# Reshaping a minibinder against a DUF4240 protein

The target was a DUF4240 domain-containing protein from Actinomycetes. Its site combined hydrophobic strand residues, loops with exposed backbone, and parts of neighbouring helices.

Target sequence: MMPSDFWSVIGSNVITSRADVTAALDRVEQRLRELDPPDLVAFEGQLDQNLDALDLSSLASIPVELAGGLVLEQTTDHFLYARCACLLAGRETARSVLEESERFSDFVAPALQSAESLLYLARKEYEKRTGEPMS

Starting 72-residue minibinder: MIEELVEEIIRSLKKEVGSQDEEDIRRRFEGLLRSKEGAPRAAVLRRAFKGFTEDQLAEVAFMLEVLMELED

This is the structural model for those sequences.
């Protein structure tokens, strides 16, 4: 299979739990295995572009509500991982968050931070295929 | 100010895991905060907080991350 764009590799996924994040990451990883090394580089570039598009103070300022009642601000790293979780949900979700920032609150739960792995999937596959790190 | 946030974190964790002693939670959390290695790996968290669910461990990791960012 040769997905022609970023969102074809991401797909559309329900992202409400750690298990949902794991399942979405597995699907993305499987699709990335179908890509040739130049397309893995293209995916990485598109990932960076979509993460940059979500790098907005209105999203970064959304608080994290913990189960015990404590409310904390996102850290720089947490905000990056929350954006990864948002992207894993798919194109329509990412678009809706840009239009209505409160929807981003669905992605700030600490349980979803395993979405961080999205940052590394294409690089790992590239190195596996070529024996070289992706620059 | 850091000390006050640590106390709020301990109280929050005690509410989540009511069966565990607050001083044990404090000792384990403060031990991780003082670690030289930065953010602890998942295996370290599971060992330090036996009985916590994976979601609770994710919250601990985030709380540590918040405190580490404040120290920087």
């Amino acid at each position: 299979m040769m997905p022609s764009d970023f969102w074809s590799v991401i797909g559309s996924n329900v992202i409400t739990s750690r298990a949902d994040v794991t399942a979405a990451l597995d699907r993305v990883e499987q699709r990335l295995r179908e890509l040739d090394p130049p397309d893995l580089v293209a995916f990485e570039g598109q990932l960076d572009q979509n993460l940059d598009a979500l790098d907005l103070s209105s999203l970064a300022s959304i608080p994290v509500e913990l189960a015990g009642g404590l409310v904390l601000e996102q850290t720089t790293d947490h905000f990056l991982y929350a954006r990864c979780a948002c992207l894993l949900a798919g194109r329509e979700t990412a678009r809706s968050v840009l239009e209505e920032s409160e929807r981003f609150s669905d992605f700030v739960a600490p349980a979803l931070q395993s979405a961080e792995s999205l940052l590394y999937l294409a690089r790992k596959e590239y190195e596996k295929r070529t024996g070289e790190p992706m620059s | 100010m850091i000390e006050e946030l640590v106390e709020e974190i301990i109280r929050s964790l005690k509410k989540e895991v009511g069966s565990q002693d607050e001083e044990d939670i404090r000792r384990r959390f403060e031990g991780l905060l003082r670690s030289k290695e930065g953010a602890p790996r998942a295996a370290v968290l599971r060992r330090a907080f036996k009985g916590f669910t994976e979601d609770q461990l994710a919250e601990v990791a985030f709380m540590l991350e918040v405190l580490m960012e404040l120290e920087d």

Binder helix 1 lay along target A67, G68 and L70. From helix 4, F62 reached among target V64, L66, L72, Q74, H78 and P110, while E59, E65 and E69 supplied hydrogen bonds. All structures and outcomes here were computed, and none was measured in an experiment.

Each mutant was made from the incumbent, the best design up to that point, and compared with it. Residues belong to the binder unless labelled as the target's.

## Mutant 1

L5→Q, S12→D and E59→S together ranked far worse than the starting design. S12 had rested on target L70, and E59 had hydrogen-bonded to the backbone of target A67. Serine may have been too short for that bond, but the mutant could not be placed reliably, leaving its contacts unknown.

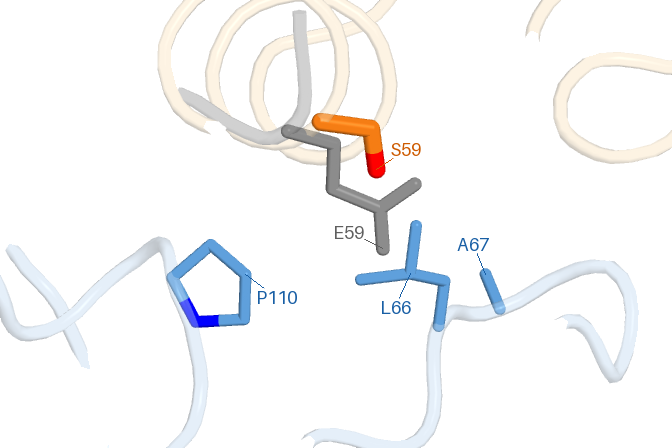
E59→S beside target L66, A67 and P110, with the old side chain gray, the new one orange and target residues blue. Throughout, dashed lines are the polar contacts of just the one model drawn; the discussion ignores those that don't recur across predictions.

## Mutant 2

With E16→D, E65→L and E69→L, the design ranked far worse. Leucine side chains cannot form hydrogen bonds, and those from E65 to target T75 and from E69 to target T76 disappeared. This polar edge probably needed polar partners, although D16 also lost target G68.

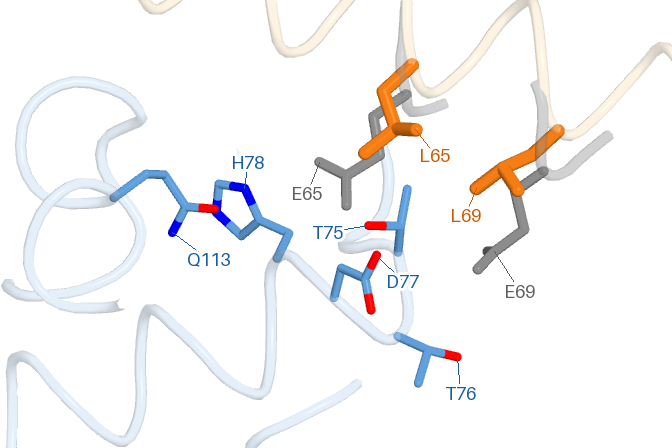
E65→L and E69→L near target T75, T76 and D77.

## Mutant 3

The pair E59→T and V66→L ranked far worse. L66 added contact with target L72, but the short T59 only grazed target L66 and P110 and lost the bond to target A67. A new bond from S12 to that backbone apparently did not compensate.

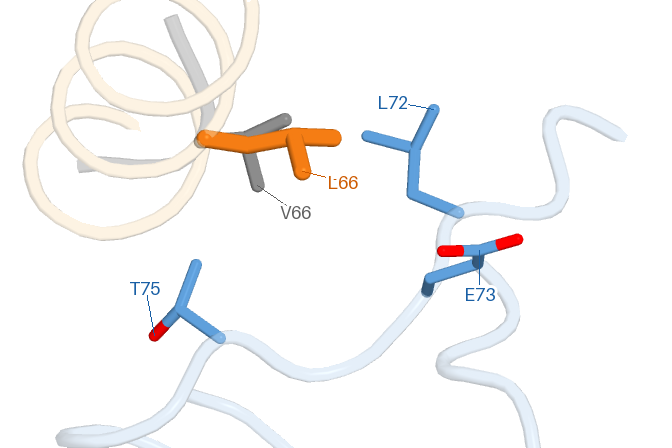
V66→L with target L72, E73 and T75.

## Mutant 4

Combining A58→Y with E59→A gave a worse rank. Tyrosine kept alanine's contact with target P110 and spread onto target R18, A111, Q113 and S114, while A59 gave up glutamate's backbone bond. The ring may have softened that loss, but it was never tested alone.

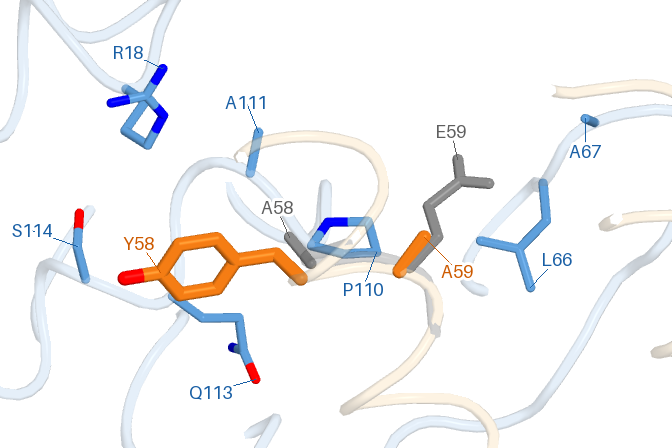
A58→Y and E59→A among target R18, L66, A67, P110 and Q113.

## Mutant 5

I9→V, E59→F and E65→S ranked far below the incumbent. F59 still lay against target L66 and P110, and V9 settled onto target L70, but the glutamates' bonds to target A67 and T75 were gone. Hydrophobic contact seemed a poor substitute for them.

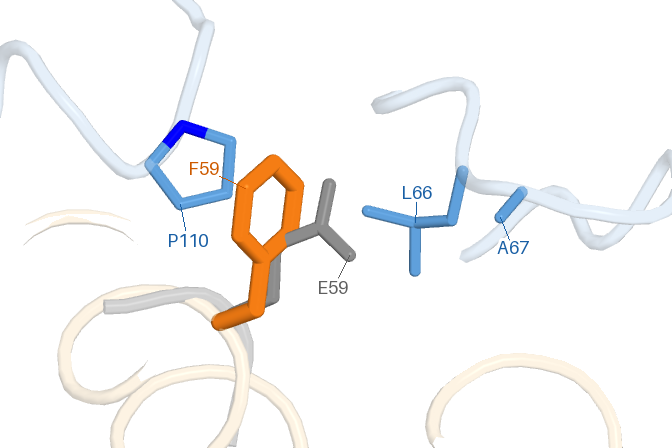
E59→F beside target L66, A67 and P110.

## Mutant 6

The mutant carrying E16→D and V66→I ranked worse. The shorter D16 kept target A67 but lost target G68. I66 reached target L72, yet F62 lost target Q74 and E69 lost a bond to target T76, suggesting that extra bulk at position 66 disturbed its neighbours.

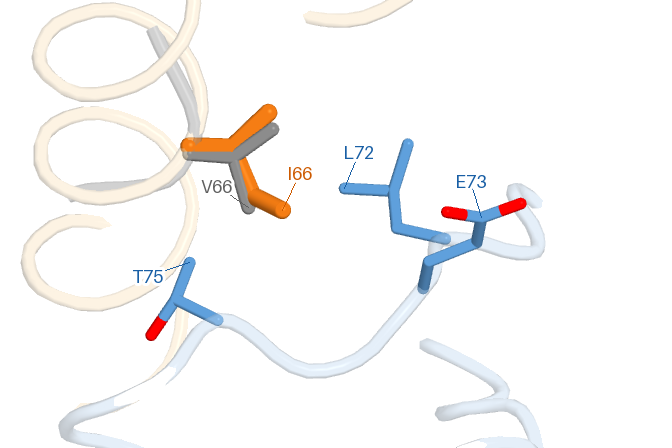
V66→I near target L72, E73 and T75.

## Mutant 7

Introducing L5→R, E16→R and D55→G made the rank far worse. R5 leaned on target L72, but R16 lost target G68, and E69 no longer bonded to target T76. Glycine removed D55's faint contacts and, being flexible, may have loosened helix 4.

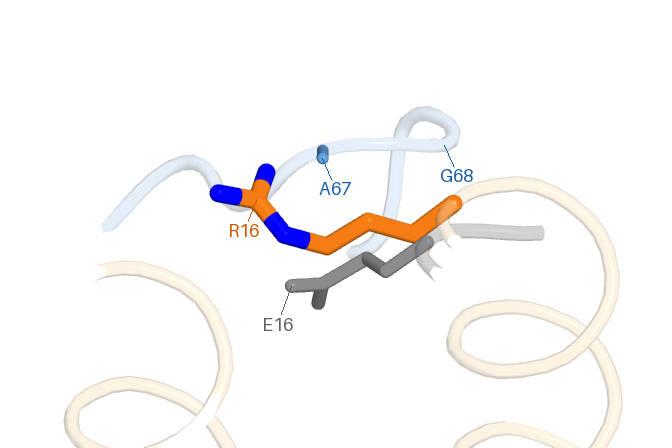
E16→R with target A67 and G68.

## Mutant 8

L5→Y, F62→M and M63→A produced a far worse rank. M62 retained target V64, L72 and H78 but lost target L66, Q74 and P110. A63 also left target L66, and Y5 found no lasting partner. The smaller side chains probably underfilled the hydrophobic centre.

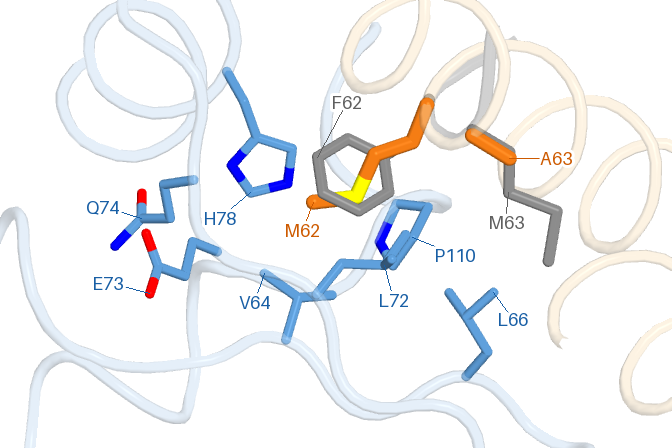
F62→M and M63→A among target V64, L66, L72, H78 and P110.

## Mutant 9

Together, E16→A, F29→Y and M68→F ranked worse. A16 lost target G68, though S12 picked it up and E59 added packing against target A67. Positions 29 and 68 had no lasting target contact before or after, so the contacts did not explain the decline.

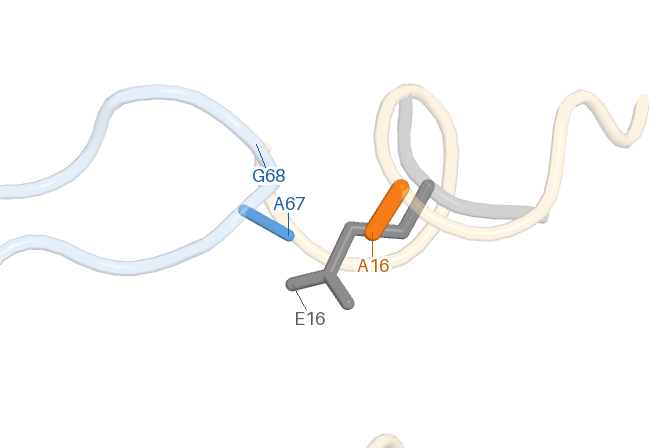
E16→A beside target A67 and G68.

## Mutant 10

The replacements E8→F, K15→R and F62→Q ranked far worse, and no dependable arrangement of the complex emerged. E8 had brushed target L70 and K15 had touched target G68. Exchanging the central aromatic ring for a polar amide was the likeliest cause, though it was not isolated.

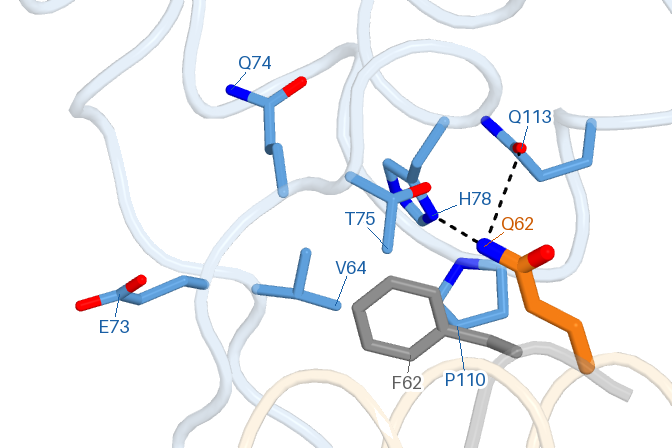
F62→Q near target V64, Q74, H78 and P110.

## Mutant 11

E16→L, M63→L and V66→M left the design ranking far worse. L63 preserved contact with target L66 and M66 added target L72, but positions 15 and 16 both lost target G68. As with the other enlargements of V66, F62 lost target Q74, possibly through crowding.

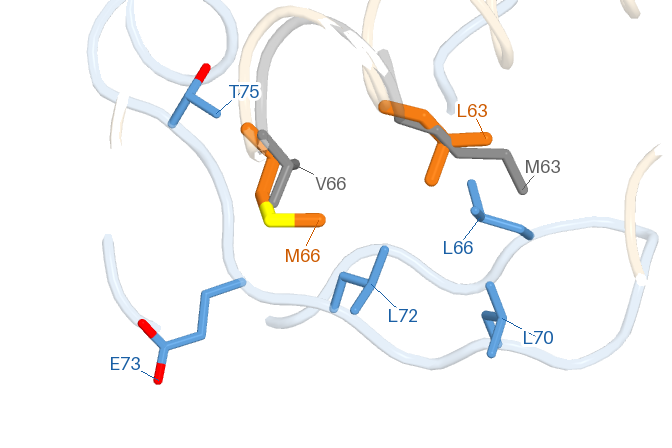
V66→M and M63→L with target L66, L72 and T75.

## Mutant 12

With S12→A, K14→R and D55→S, the rank was far worse, and the binder's placement became uncertain. S12 had contacted target L70, D55 had skimmed target R18 and A111, and K14 had no regular partner. These modest contacts offered little explanation for so large a drop.

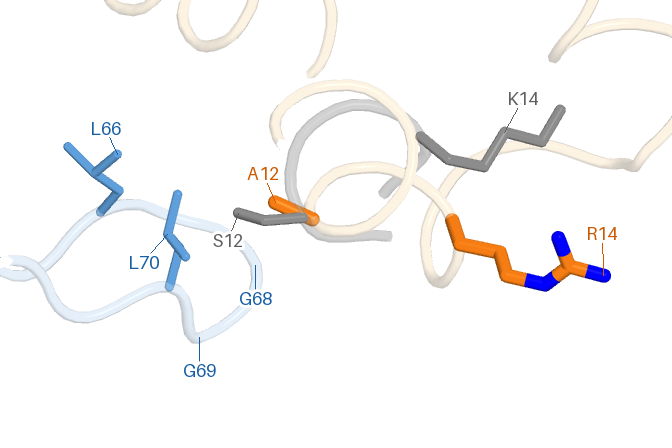
S12→A and K14→R with target L66, G68, G69 and L70.

## Mutant 13

A mutant bearing E16→L, E59→V and F62→W ranked far worse and yielded no trustworthy complex. Valine could not supply E59's side-chain bond to target A67, and tryptophan may have been too large for the space F62 had occupied. Neither effect could be separated from the change at position 16.

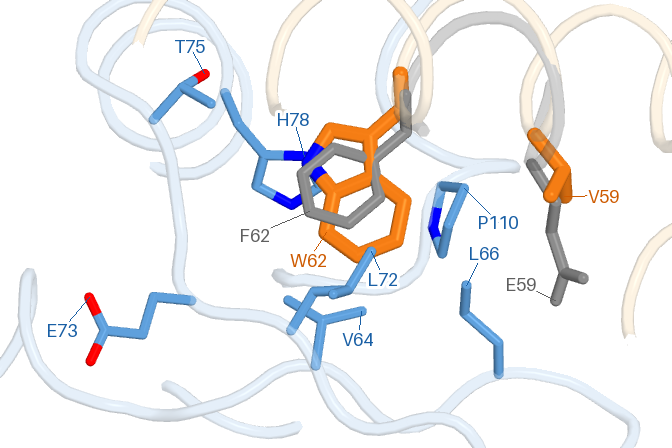
F62→W and E59→V among target V64, L66, L72, H78 and P110.

## Mutant 14

M1→S with K15→R ranked better, and this mutant became the incumbent. R15 kept lysine's contact with target G68 and added a hydrogen bond to its backbone. Arginine's guanidinium group suits an exposed loop carbonyl, making this the plausible source of the gain, although S1, which made no lasting target contact, could have contributed.

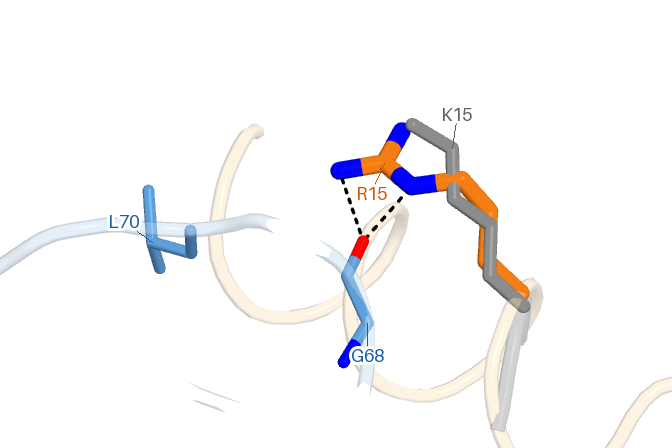
K15→R beside target G68 and L70.

## Mutant 15

Adding E16→A, G18→P and A42→P ranked better again, and all were carried forward with S1 and R15. A16 kept target A67 but lost target G68, while E59 gained packing against target A67. Neither proline engaged the target, but they may have stiffened the binder. E16→A had also appeared in the worse-ranking mutant 9, so it could not be credited alone.

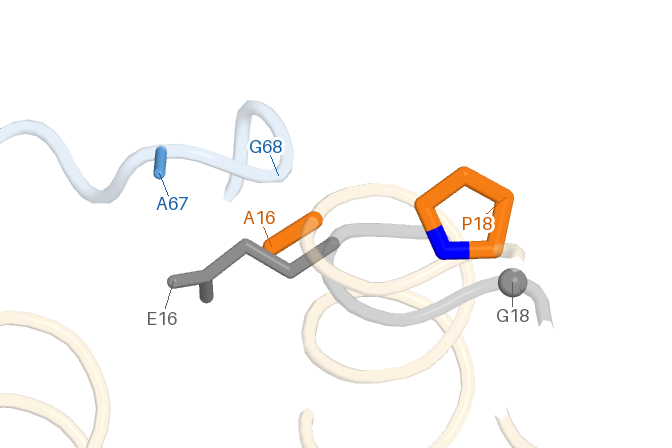
E16→A and G18→P with target A67 and G68.

## Mutant 16

A16→Q and F62→N ranked far worse than the new incumbent, with no reliable binding geometry. A16 had touched only target A67, whereas F62 had filled the middle of the site. Small, polar asparagine was probably a poor match for target V64, L66 and L72.

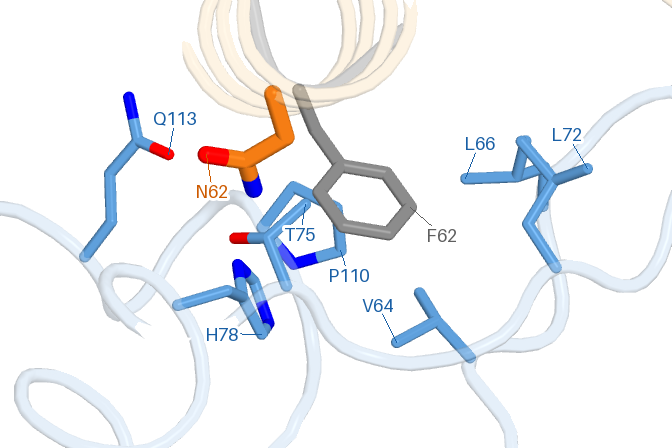
F62→N, overlaid on the incumbent's pose, among target V64, L66, L72, H78 and P110.

## Mutant 17

The combination of E8→P, A58→L and F62→M ranked far worse, and its contacts could not be established. Methionine again removed the central ring, proline may have disrupted helix 1, and leucine changed the surface facing target P110. Their separate shares remained unknown.

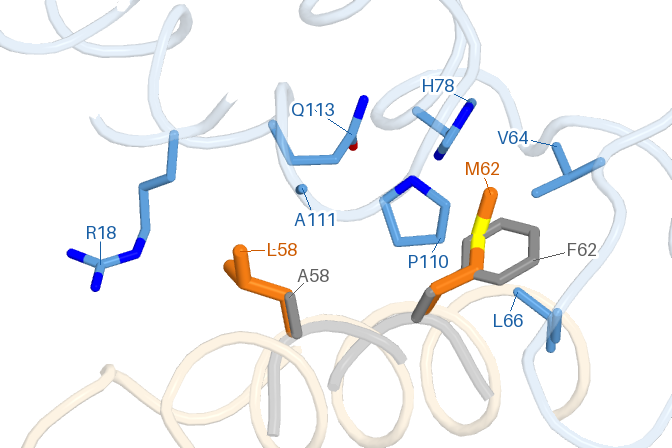
F62→M and A58→L near target V64, L66, H78 and P110.

## Mutant 18

E54→D, D55→W and E69→L ranked far below the incumbent, without a convincing fit to the target. E54 had formed a salt bridge with target R18, which the shorter aspartate might not have reached. Tryptophan added bulk where D55 had only light contact, and leucine could not reproduce E69's bonds to target T76.

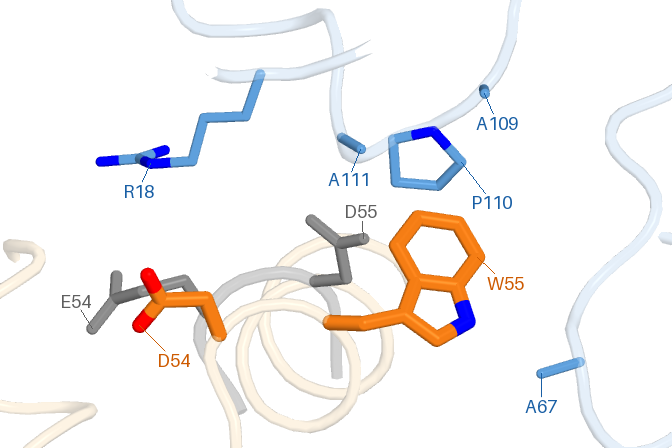
D55→W and E54→D, overlaid on the incumbent's pose, near target R18, P110 and A111.

## The resulting design and what the target wants

Mutant 15 was the overall best. It carried M1→S, K15→R, E16→A, G18→P and A42→P, ranked better than the start, and had a confidently predicted interface.

Final sequence: SIEELVEEIIRSLKRAVPSQDEEDIRRRFEGLLRSKEGAPRPAVLRRAFKGFTEDQLAEVAFMLEVLMELED

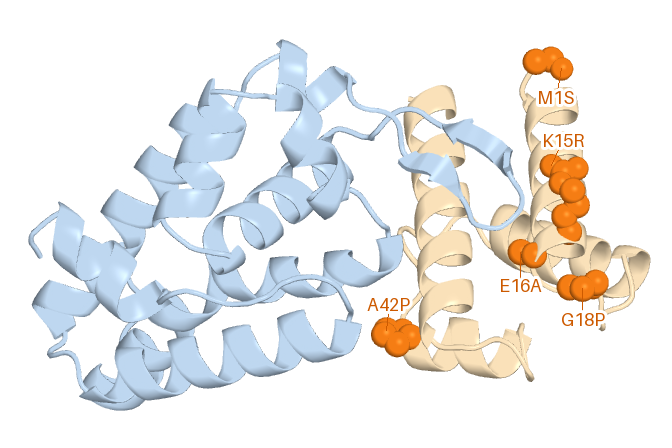
The final complex, with the target pale blue, the binder pale orange and side chains that differ from the start as orange spheres.

The predictions favored a hydrophobic centre bordered by hydrogen bonds. Phenylalanine at position 62 filled that centre, with M63 against target L66 and a compact V66 against target T75. Around it, glutamates suited position 59 for the backbone of target A67, position 65 for target T75, position 69 for target T76, and position 54 for target R18. On helix 1, the favored design kept a small serine at position 12, offered arginine at 15 to the backbone of target G68, and tolerated alanine at 16.

Every mutant combined replacements, so these preferences are inferences. With that caution, the predictions argued against replacing F62, enlarging V66, or trading the bonding glutamates for short or hydrophobic side chains. They favored leaving the binding face of helix 4 intact while giving the target's exposed loop backbone a hydrogen-bond partner.